The binder covers a helix on the surface of its target, AGAP011254-PA, along with the loops around it. It is a helical minibinder of 79 residues, and its first and third helices face the target. Every structure and every verdict on binding here comes from prediction, not from measurement.

Target sequence: MGLLFAKIWSLFGNEEHKLVMVGLDNAGKTTILYQFLMNEVVHTSPTIGSNVEEIVWKNIHFLVWDLGGQQSLRAAWSTYYTNTEFIIMVIDSTDRERLAVTREELYKMLQHEDLTKASLLVYANKQANSMSAAEISKQLDLTSIKNHQWHIQSCCALTGEGLYQGLEWIAQRIKKK

Starting binder: SGESAEERRERRRRQDRLHEEGLKLLLELRRRIVRGEANREIIESYRERLKEYAADLNPEYLDFIEKIEAQLEALFAAQ

Folding the sequences together gives this model.
């Protein structure tokens, strides 16, 4: 598991990269970050109000917060969004009730001027007794998104299954730049 | 079982919240260890705080947290 992620991370090269990871509370964001960080050193520091975490791993900066909480961050939008290459949306596949809220907040983010160039990876986390990736794609109306490249990936944060495939999609997009 | 769909979701949300809070504590501890800002007293303080969240966690979540704790102990011992 760790060797596979190391190979993916090597494809990012030596340039600095910024990725934003969002999802509703308890969607599995921190678990996924730990899967990415296996044997690596991690820095976490709150940037504003303790609701945004920056995790720096080599030349990659992850900015992580709960979806919807960006309203409290208005004064720092440009700091968080500027030069963001990818948005990673983590969705709890068993949480049908809040998917509409997730859709609303996602589309607000995609309309932000600093995110118009960002590509979207959706992790459909927690597969058992849950919505399929196809159901989530339909509920989020991902096919209507025309101005961003996007991909949805089924995964299990606790086991790491599916996470490599999502990162591989991201890495392929970095190489084409 | 007679558990409603909403009761199942609420119980799971609580498990996810406890898990995430525990992981945030461990990320904070990891940062302090890496920066040389941790000692045995600090590590034990984090372990006591972690018990509050871990006591009610389902085994699969607890196993994940315990693996991370073991990694942090090894990282600290290598200092």
């Amino acid at each position: 598991m760790g060797l596979l992620f190391a190979k993916i991370w090597s494809l990012f090269g030596n340039e600095e990269h910024k990725l934003v990871m969002v999802g509703l509370d308890n969607a599995g964001k921190t678990t996924i970050l730990y899967q990415f960080l296996m044997n690596e050193v991690v820095h976490t520091s709150p940037t504003i109000g303790s609701n945004v975490e920056e995790i720096v791993w080599k030349n990659i900066h992850f900015l992580v917060w709960d979806l919807g909480g960006q309203q409290s961050l208005r004064a720092a939008w440009s700091t968080y969004y500027t030069n963001t290459e990818f948005i990673i949306m983590v969705i709890d596949s068993t949480d049908r009730e809040r998917l509409a809220v997730t859709r609303e907040e996602l589309y607000k983010m995609l309309q932000h001027e600093d995110l118009t160039k960002a590509s979207l990876l959706v992790y459909a986390n927690k597969q058992a007794n849950s919505m399929s990736a196809a159901e989530i794609s339909k509920q989020l109306d991902l096919t209507s998104i025309k101005n961003h490249q996007w991909h949805i990936q089924s995964c299990c944060a606790l086991t790491g299954e599916g996470l490599y495939q999502g990162l591989e999609w991201i890495a392929q997009r970095i190489k084409k730049k | 079982s007679g558990e409603s769909a909403e009761e199942r979701r609420e119980r799971r949300r609580r498990q996810d919240r406890l898990h995430e809070e525990g992981l945030k504590l461990l990320l904070e501890l990891r940062r302090r260890i890496v920066r040389g800002e941790a000692n045995r007293e600090i590590i034990e303080s984090y372990r006591e705080r972690l018990k509050e969240y871990a006591a009610d966690l389902n085994p699969e979540y607890l196993d994940f947290i315990e693996k991370i704790e073991a990694q942090l102990e090894a990282l600290f011992a290598a200092q």

Each round mutates the incumbent, the best design so far, and is judged against it. Mutations carry forward only when they produce a new incumbent.

Round 1 tests E28Q, and the thing to know is that it leaves the predicted interaction about the same. Position 28, in the binder's first helix, has no lasting contact with the target as either glutamate or glutamine, so its charge probably matters little. The starting design stays.

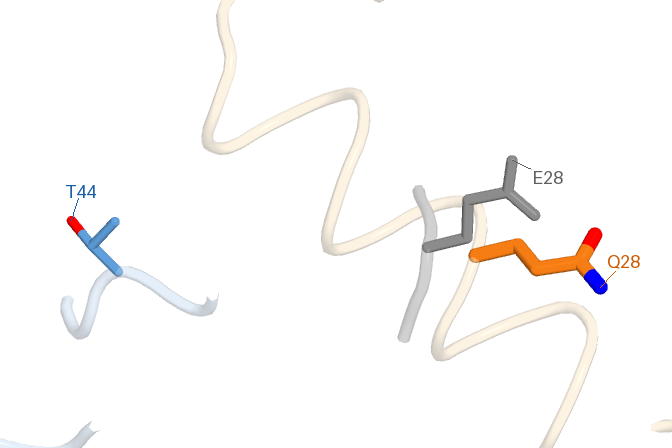
E28Q near target Thr44, with the old side chain in gray, the new one in orange and the target in blue. Here and below, any dashes link polar atoms that lie close in one sampled model; the text counts only contacts that most of the models share.

In round 2, L50A/Q71Y yields a binder expected to grip the target more firmly, and it becomes the incumbent. In the binder's third helix, Gln71 only grazes target Met38, whereas Tyr71 lies against Tyr34, Leu37 and Met38. Binder Leu27 gains contact with target Glu53, and binder Arg30 trades a hydrogen bond to the target's Glu40 backbone for packing against Leu37. Position 50, in the second helix, makes no steady contact before or after. An aromatic ring covering a hydrophobic patch is the likely explanation, though neither mutation is tested alone.

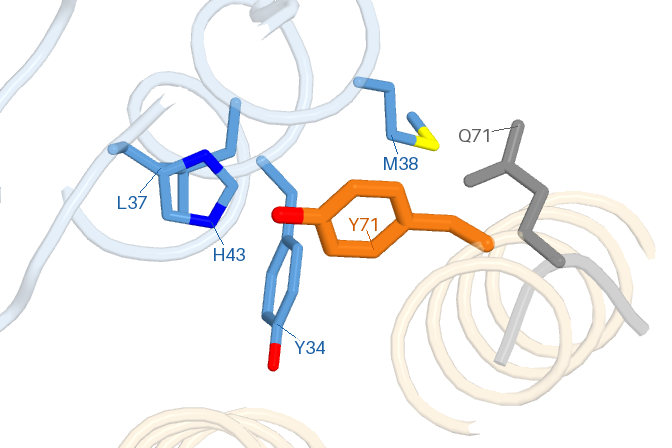
Q71Y with target Tyr34, Leu37, Met38 and His43.

For predicted binding, round 3's I68D is severely detrimental. Binder Ile68 rests on target Tyr34 and Met38, and with aspartate there the binder cannot be placed reliably. Burying a carboxylate strips away its water, and this nonpolar patch probably offers nothing in return.

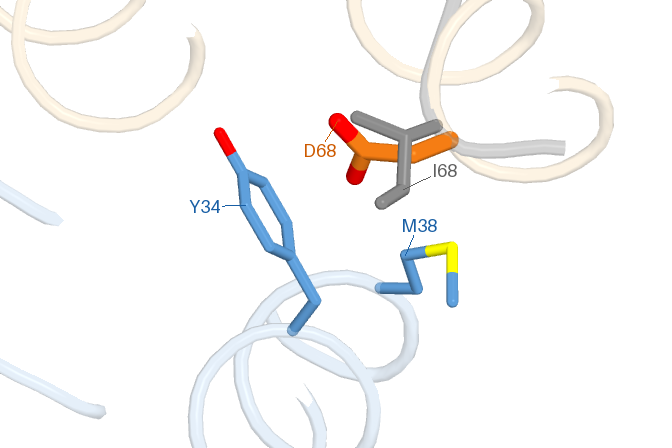
I68D laid onto the incumbent's pose, with target Tyr34 and Met38.

Round 4 brings L26Q/L27F, which greatly weakens the modelled interaction. Both binder leucines hydrogen-bond through their backbones to target Tyr34, and Leu27 also packs against it. The variant has no dependable pose. Added polarity at 26 or a bulky ring at 27 could spoil the fit around the tyrosine, but their effects cannot be separated.

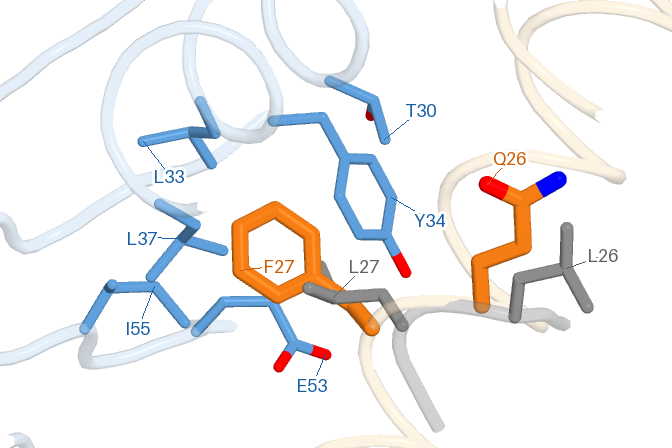
L26Q/L27F laid onto the incumbent's pose, with target residues including Leu33, Tyr34, Leu37 and Glu53.

In round 5, E20D gives a binder predicted to hold the target more tightly, and it takes over as incumbent. Binder Glu20, in the first helix, hydrogen-bonds to target Thr30, while the shorter Asp20 keeps the charge but only brushes Asn26 and Thr30. The contacts do not explain the gain, a reminder that a modelled hydrogen bond is not always worth keeping.

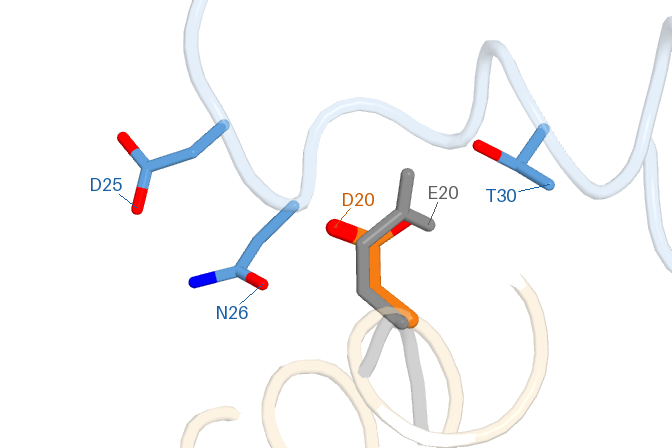
E20D with target Asp25, Asn26 and Thr30.

Round 6's L27K/F64L is highly detrimental to computed binding. Binder Leu27 sits against target Leu33, Tyr34 and Glu53, while binder Phe64 reaches from the third helix across Thr31, Tyr34, Gln35, Met38 and Leu158. No trustworthy complex emerges for the variant. Lysine might in principle pair with Glu53, but adding a charge and removing a broad ring together probably undermine the hydrophobic center of the interface.

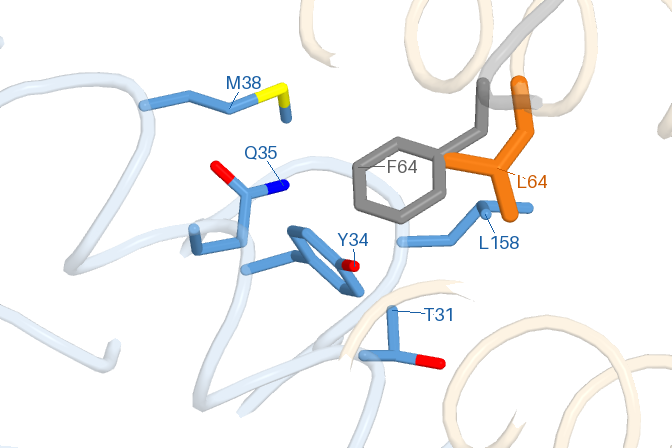
F64L laid onto the incumbent's pose, with target Thr31, Tyr34, Gln35, Met38 and Leu158.

The thing to know about D20L, in round 7, is that it weakens the predicted interaction. Binder Leu20 packs against target Asn26, which aspartate hardly reaches, but a salt bridge from binder Asp16 to target Lys126 disappears. This polar part of the target may suit a small polar side chain better than a greasy one, even one that makes closer contact.

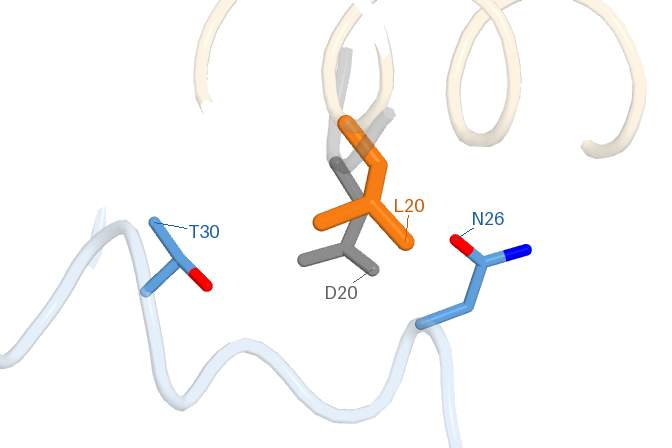
D20L with target Asn26 and Thr30.

In round 8, I68V yields a binder with a firmer predicted grip, and it becomes the incumbent. Binder Val68 touches target Tyr34 and Met38 just as isoleucine does. Perhaps a smaller side chain that is still hydrophobic fits more comfortably, though the contacts show no clear cause. The bridge from binder Asp16 to target Lys126 is lost here too, so its loss alone is unlikely to explain the previous round.

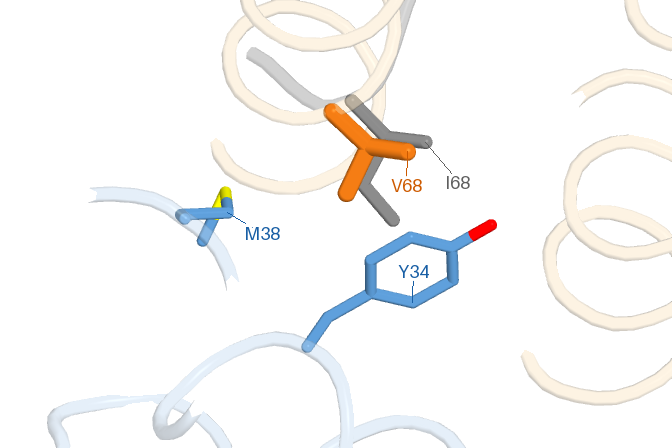
I68V with target Tyr34 and Met38.

For modelled binding, round 9's L26V is strongly detrimental. Binder Val26 keeps the backbone hydrogen bond to target Tyr34 and adds packing against it. Binder His19 gains a hydrogen bond to target Thr31 and binder Arg30 meets target Ile55, while binder Lys24 loses its salt bridge to target Asp66. That loss, or valine's lower preference for helices, may contribute, but the contacts do not readily account for so large a drop.

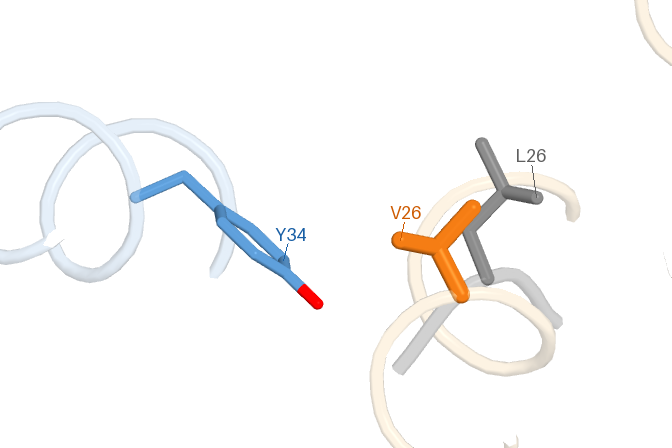
L26V with target Tyr34.

Round 10 tests D20G/R35F, which sharply weakens the expected interaction. In the incumbent's first helix, Asp20 skims target Asn26 and Thr30, and Arg35 skims target Thr47. Light as these contacts are, the variant finds no convincing placement. Glycine may destabilize the helix, or phenylalanine may be a poor substitute for a charged residue at the rim.

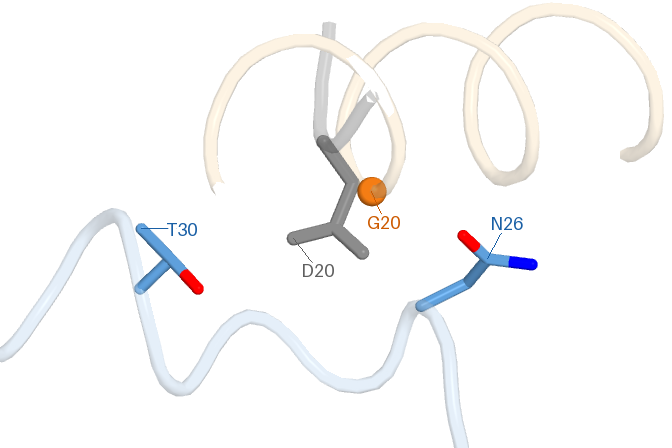
D20G laid onto the incumbent's pose, with target Asn26 and Thr30.

In round 11, Y61Q produces a binder predicted to grip about as firmly as the incumbent, which stays. Binder Tyr61 leans on target Leu158, in a loop, whereas glutamine scarcely reaches it. Elsewhere, binder Arg35 gains a hydrogen bond to target Thr47. Either the ring contributes little or the new bond makes up for it.

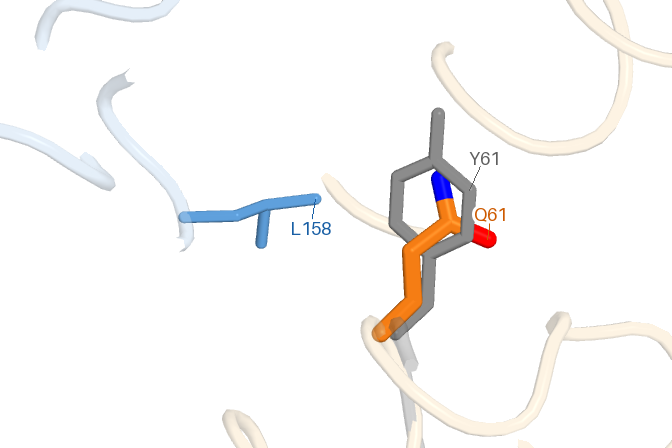
Y61Q with target Leu158.

Round 12's L23Q is very detrimental to predicted binding. Binder Leu23 nestles against Thr30, Thr31 and Tyr34 on the target helix. Gln23 instead meets target Asn26 and hydrogen-bonds to Thr31, and the whole binder shifts. New contacts form elsewhere, but binder Lys24 loses its bridge to target Asp66, and binder Leu26 its backbone bond to target Tyr34. Leucine's nonpolar fit appears to hold the first helix in register.

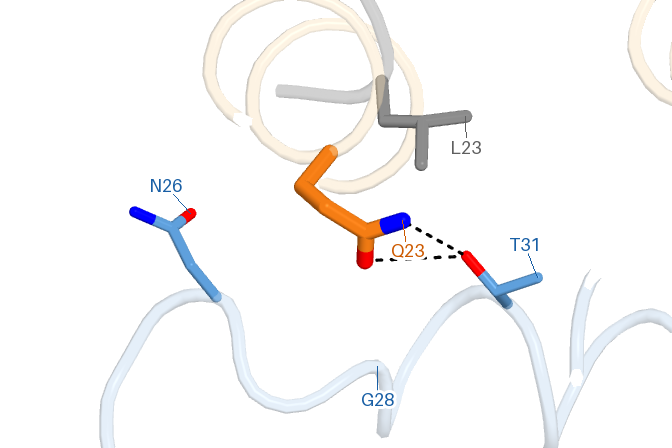
L23Q with the incumbent laid onto the variant's pose, showing target Asn26, Gly28 and Thr31.

What to know about round 13's Y61L/L75Y is that it greatly weakens the computed interaction. Binder Tyr61 and Leu75 contact target Leu158 and Val41 respectively, and the variant cannot be positioned with confidence. Since position 61 tolerates glutamine, suspicion falls on the larger side chain at 75, although leucine at 61 is not cleared.

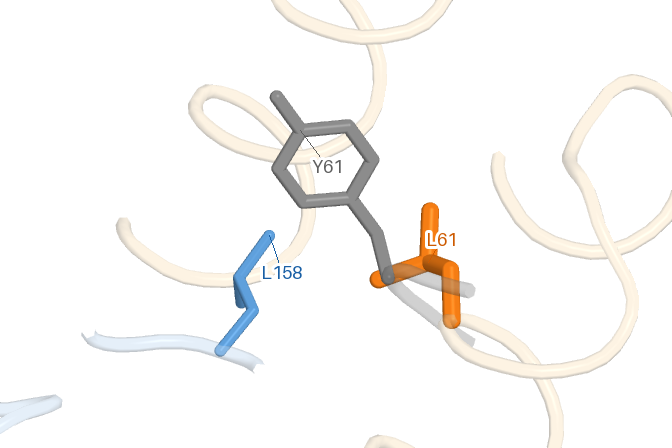
Y61L with target Leu158.

In round 14, K67W yields a binder expected to grip far less firmly. Binder Lys67 lies against target Met38, and the tryptophan variant has no reliable pose. Lysine can pack with its flexible carbon chain while leaving its charge in water, an arrangement that a large, rigid ring probably cannot copy.

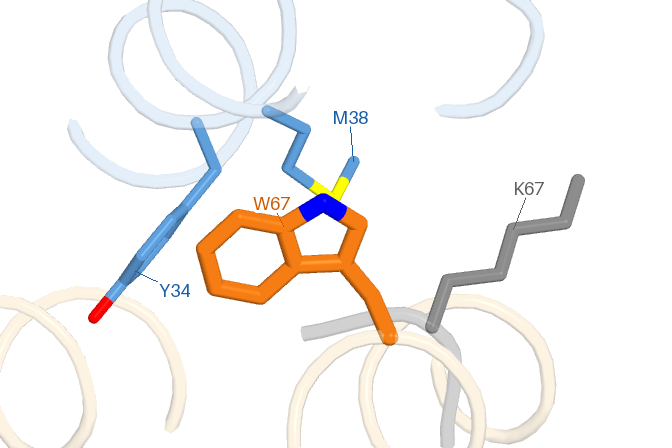
K67W laid onto the incumbent's pose, with target Tyr34 and Met38.

For predicted binding, round 15's D16N is about neutral, and it is not kept. Binder Asp16 sits near the like charge of target Asp92, whereas asparagine hydrogen-bonds to Asp92 and Gln127. The exchange looks favorable, so the contacts leave the result unexplained. Polar groups here may be served about as well by water.

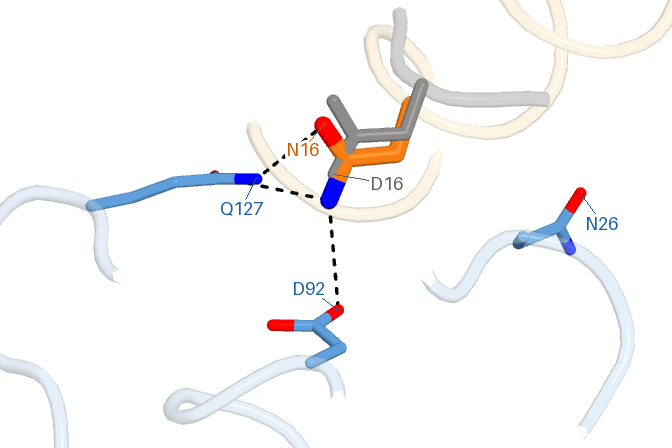
D16N with target Asn26, Asp92 and Gln127.

Round 16 brings R12K/R17K, which leaves the modelled interaction essentially alone, so the incumbent stays. Binder Arg12 packs against and hydrogen-bonds to target Gln127, while Lys12 rests on target Thr94 instead. Binder position 17 only grazes target Asn26 either way. Both mutations preserve positive charge, and the exact contacts at this edge seem to matter little.

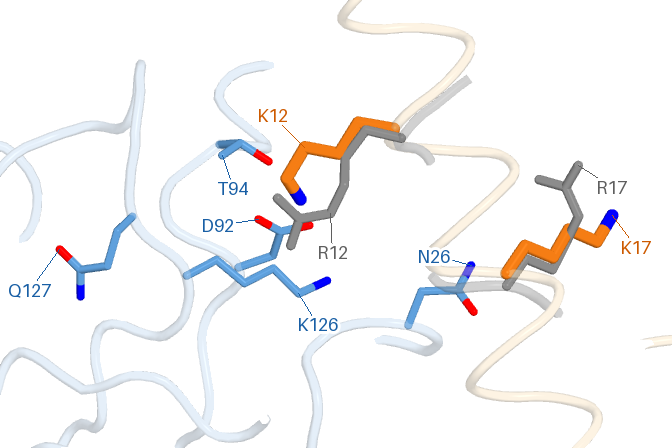
R12K/R17K with target Asn26, Asp92, Thr94, Lys126 and Gln127.

The best design overall is the incumbent from round 8, carrying E20D/L50A/I68V/Q71Y. It is predicted to bind far better than the start, and its interface is modelled with confidence.

Final binder: SGESAEERRERRRRQDRLHDEGLKLLLELRRRIVRGEANREIIESYRERAKEYAADLNPEYLDFIEKVEAYLEALFAAQ

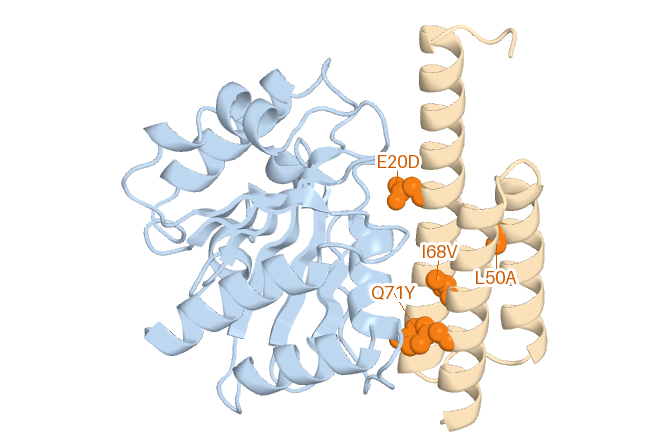
The final complex, with the target in pale blue, the binder in pale orange and the side chains that differ from the start as orange spheres.

The predictions favor a binder that surrounds target Tyr34, Leu37 and Met38 with well-fitted nonpolar side chains. On the binder's first helix, that means leucines at 23, 26 and 27, with Lys24 placed to pair with target Asp66. On the third, it means Phe64, a small hydrophobic residue such as valine at 68, tyrosine at 71, a flexible lysine at 67 and Leu75. The support for positions 27, 64, 71 and 75 comes from contacts and paired mutations, so it is less direct. Toward the rim, aspartate is the preferred residue of those tried at binder position 20, while 12, 16, 17, 28 and 61 accept the polar replacements tested.

The predictions argue against charge at binder position 68, polarity at 23, valine at 26, a bulky ring at 67 and leucine at 20. On this surface, they favor preserving the hydrophobic fit over adding hydrogen bonds around it.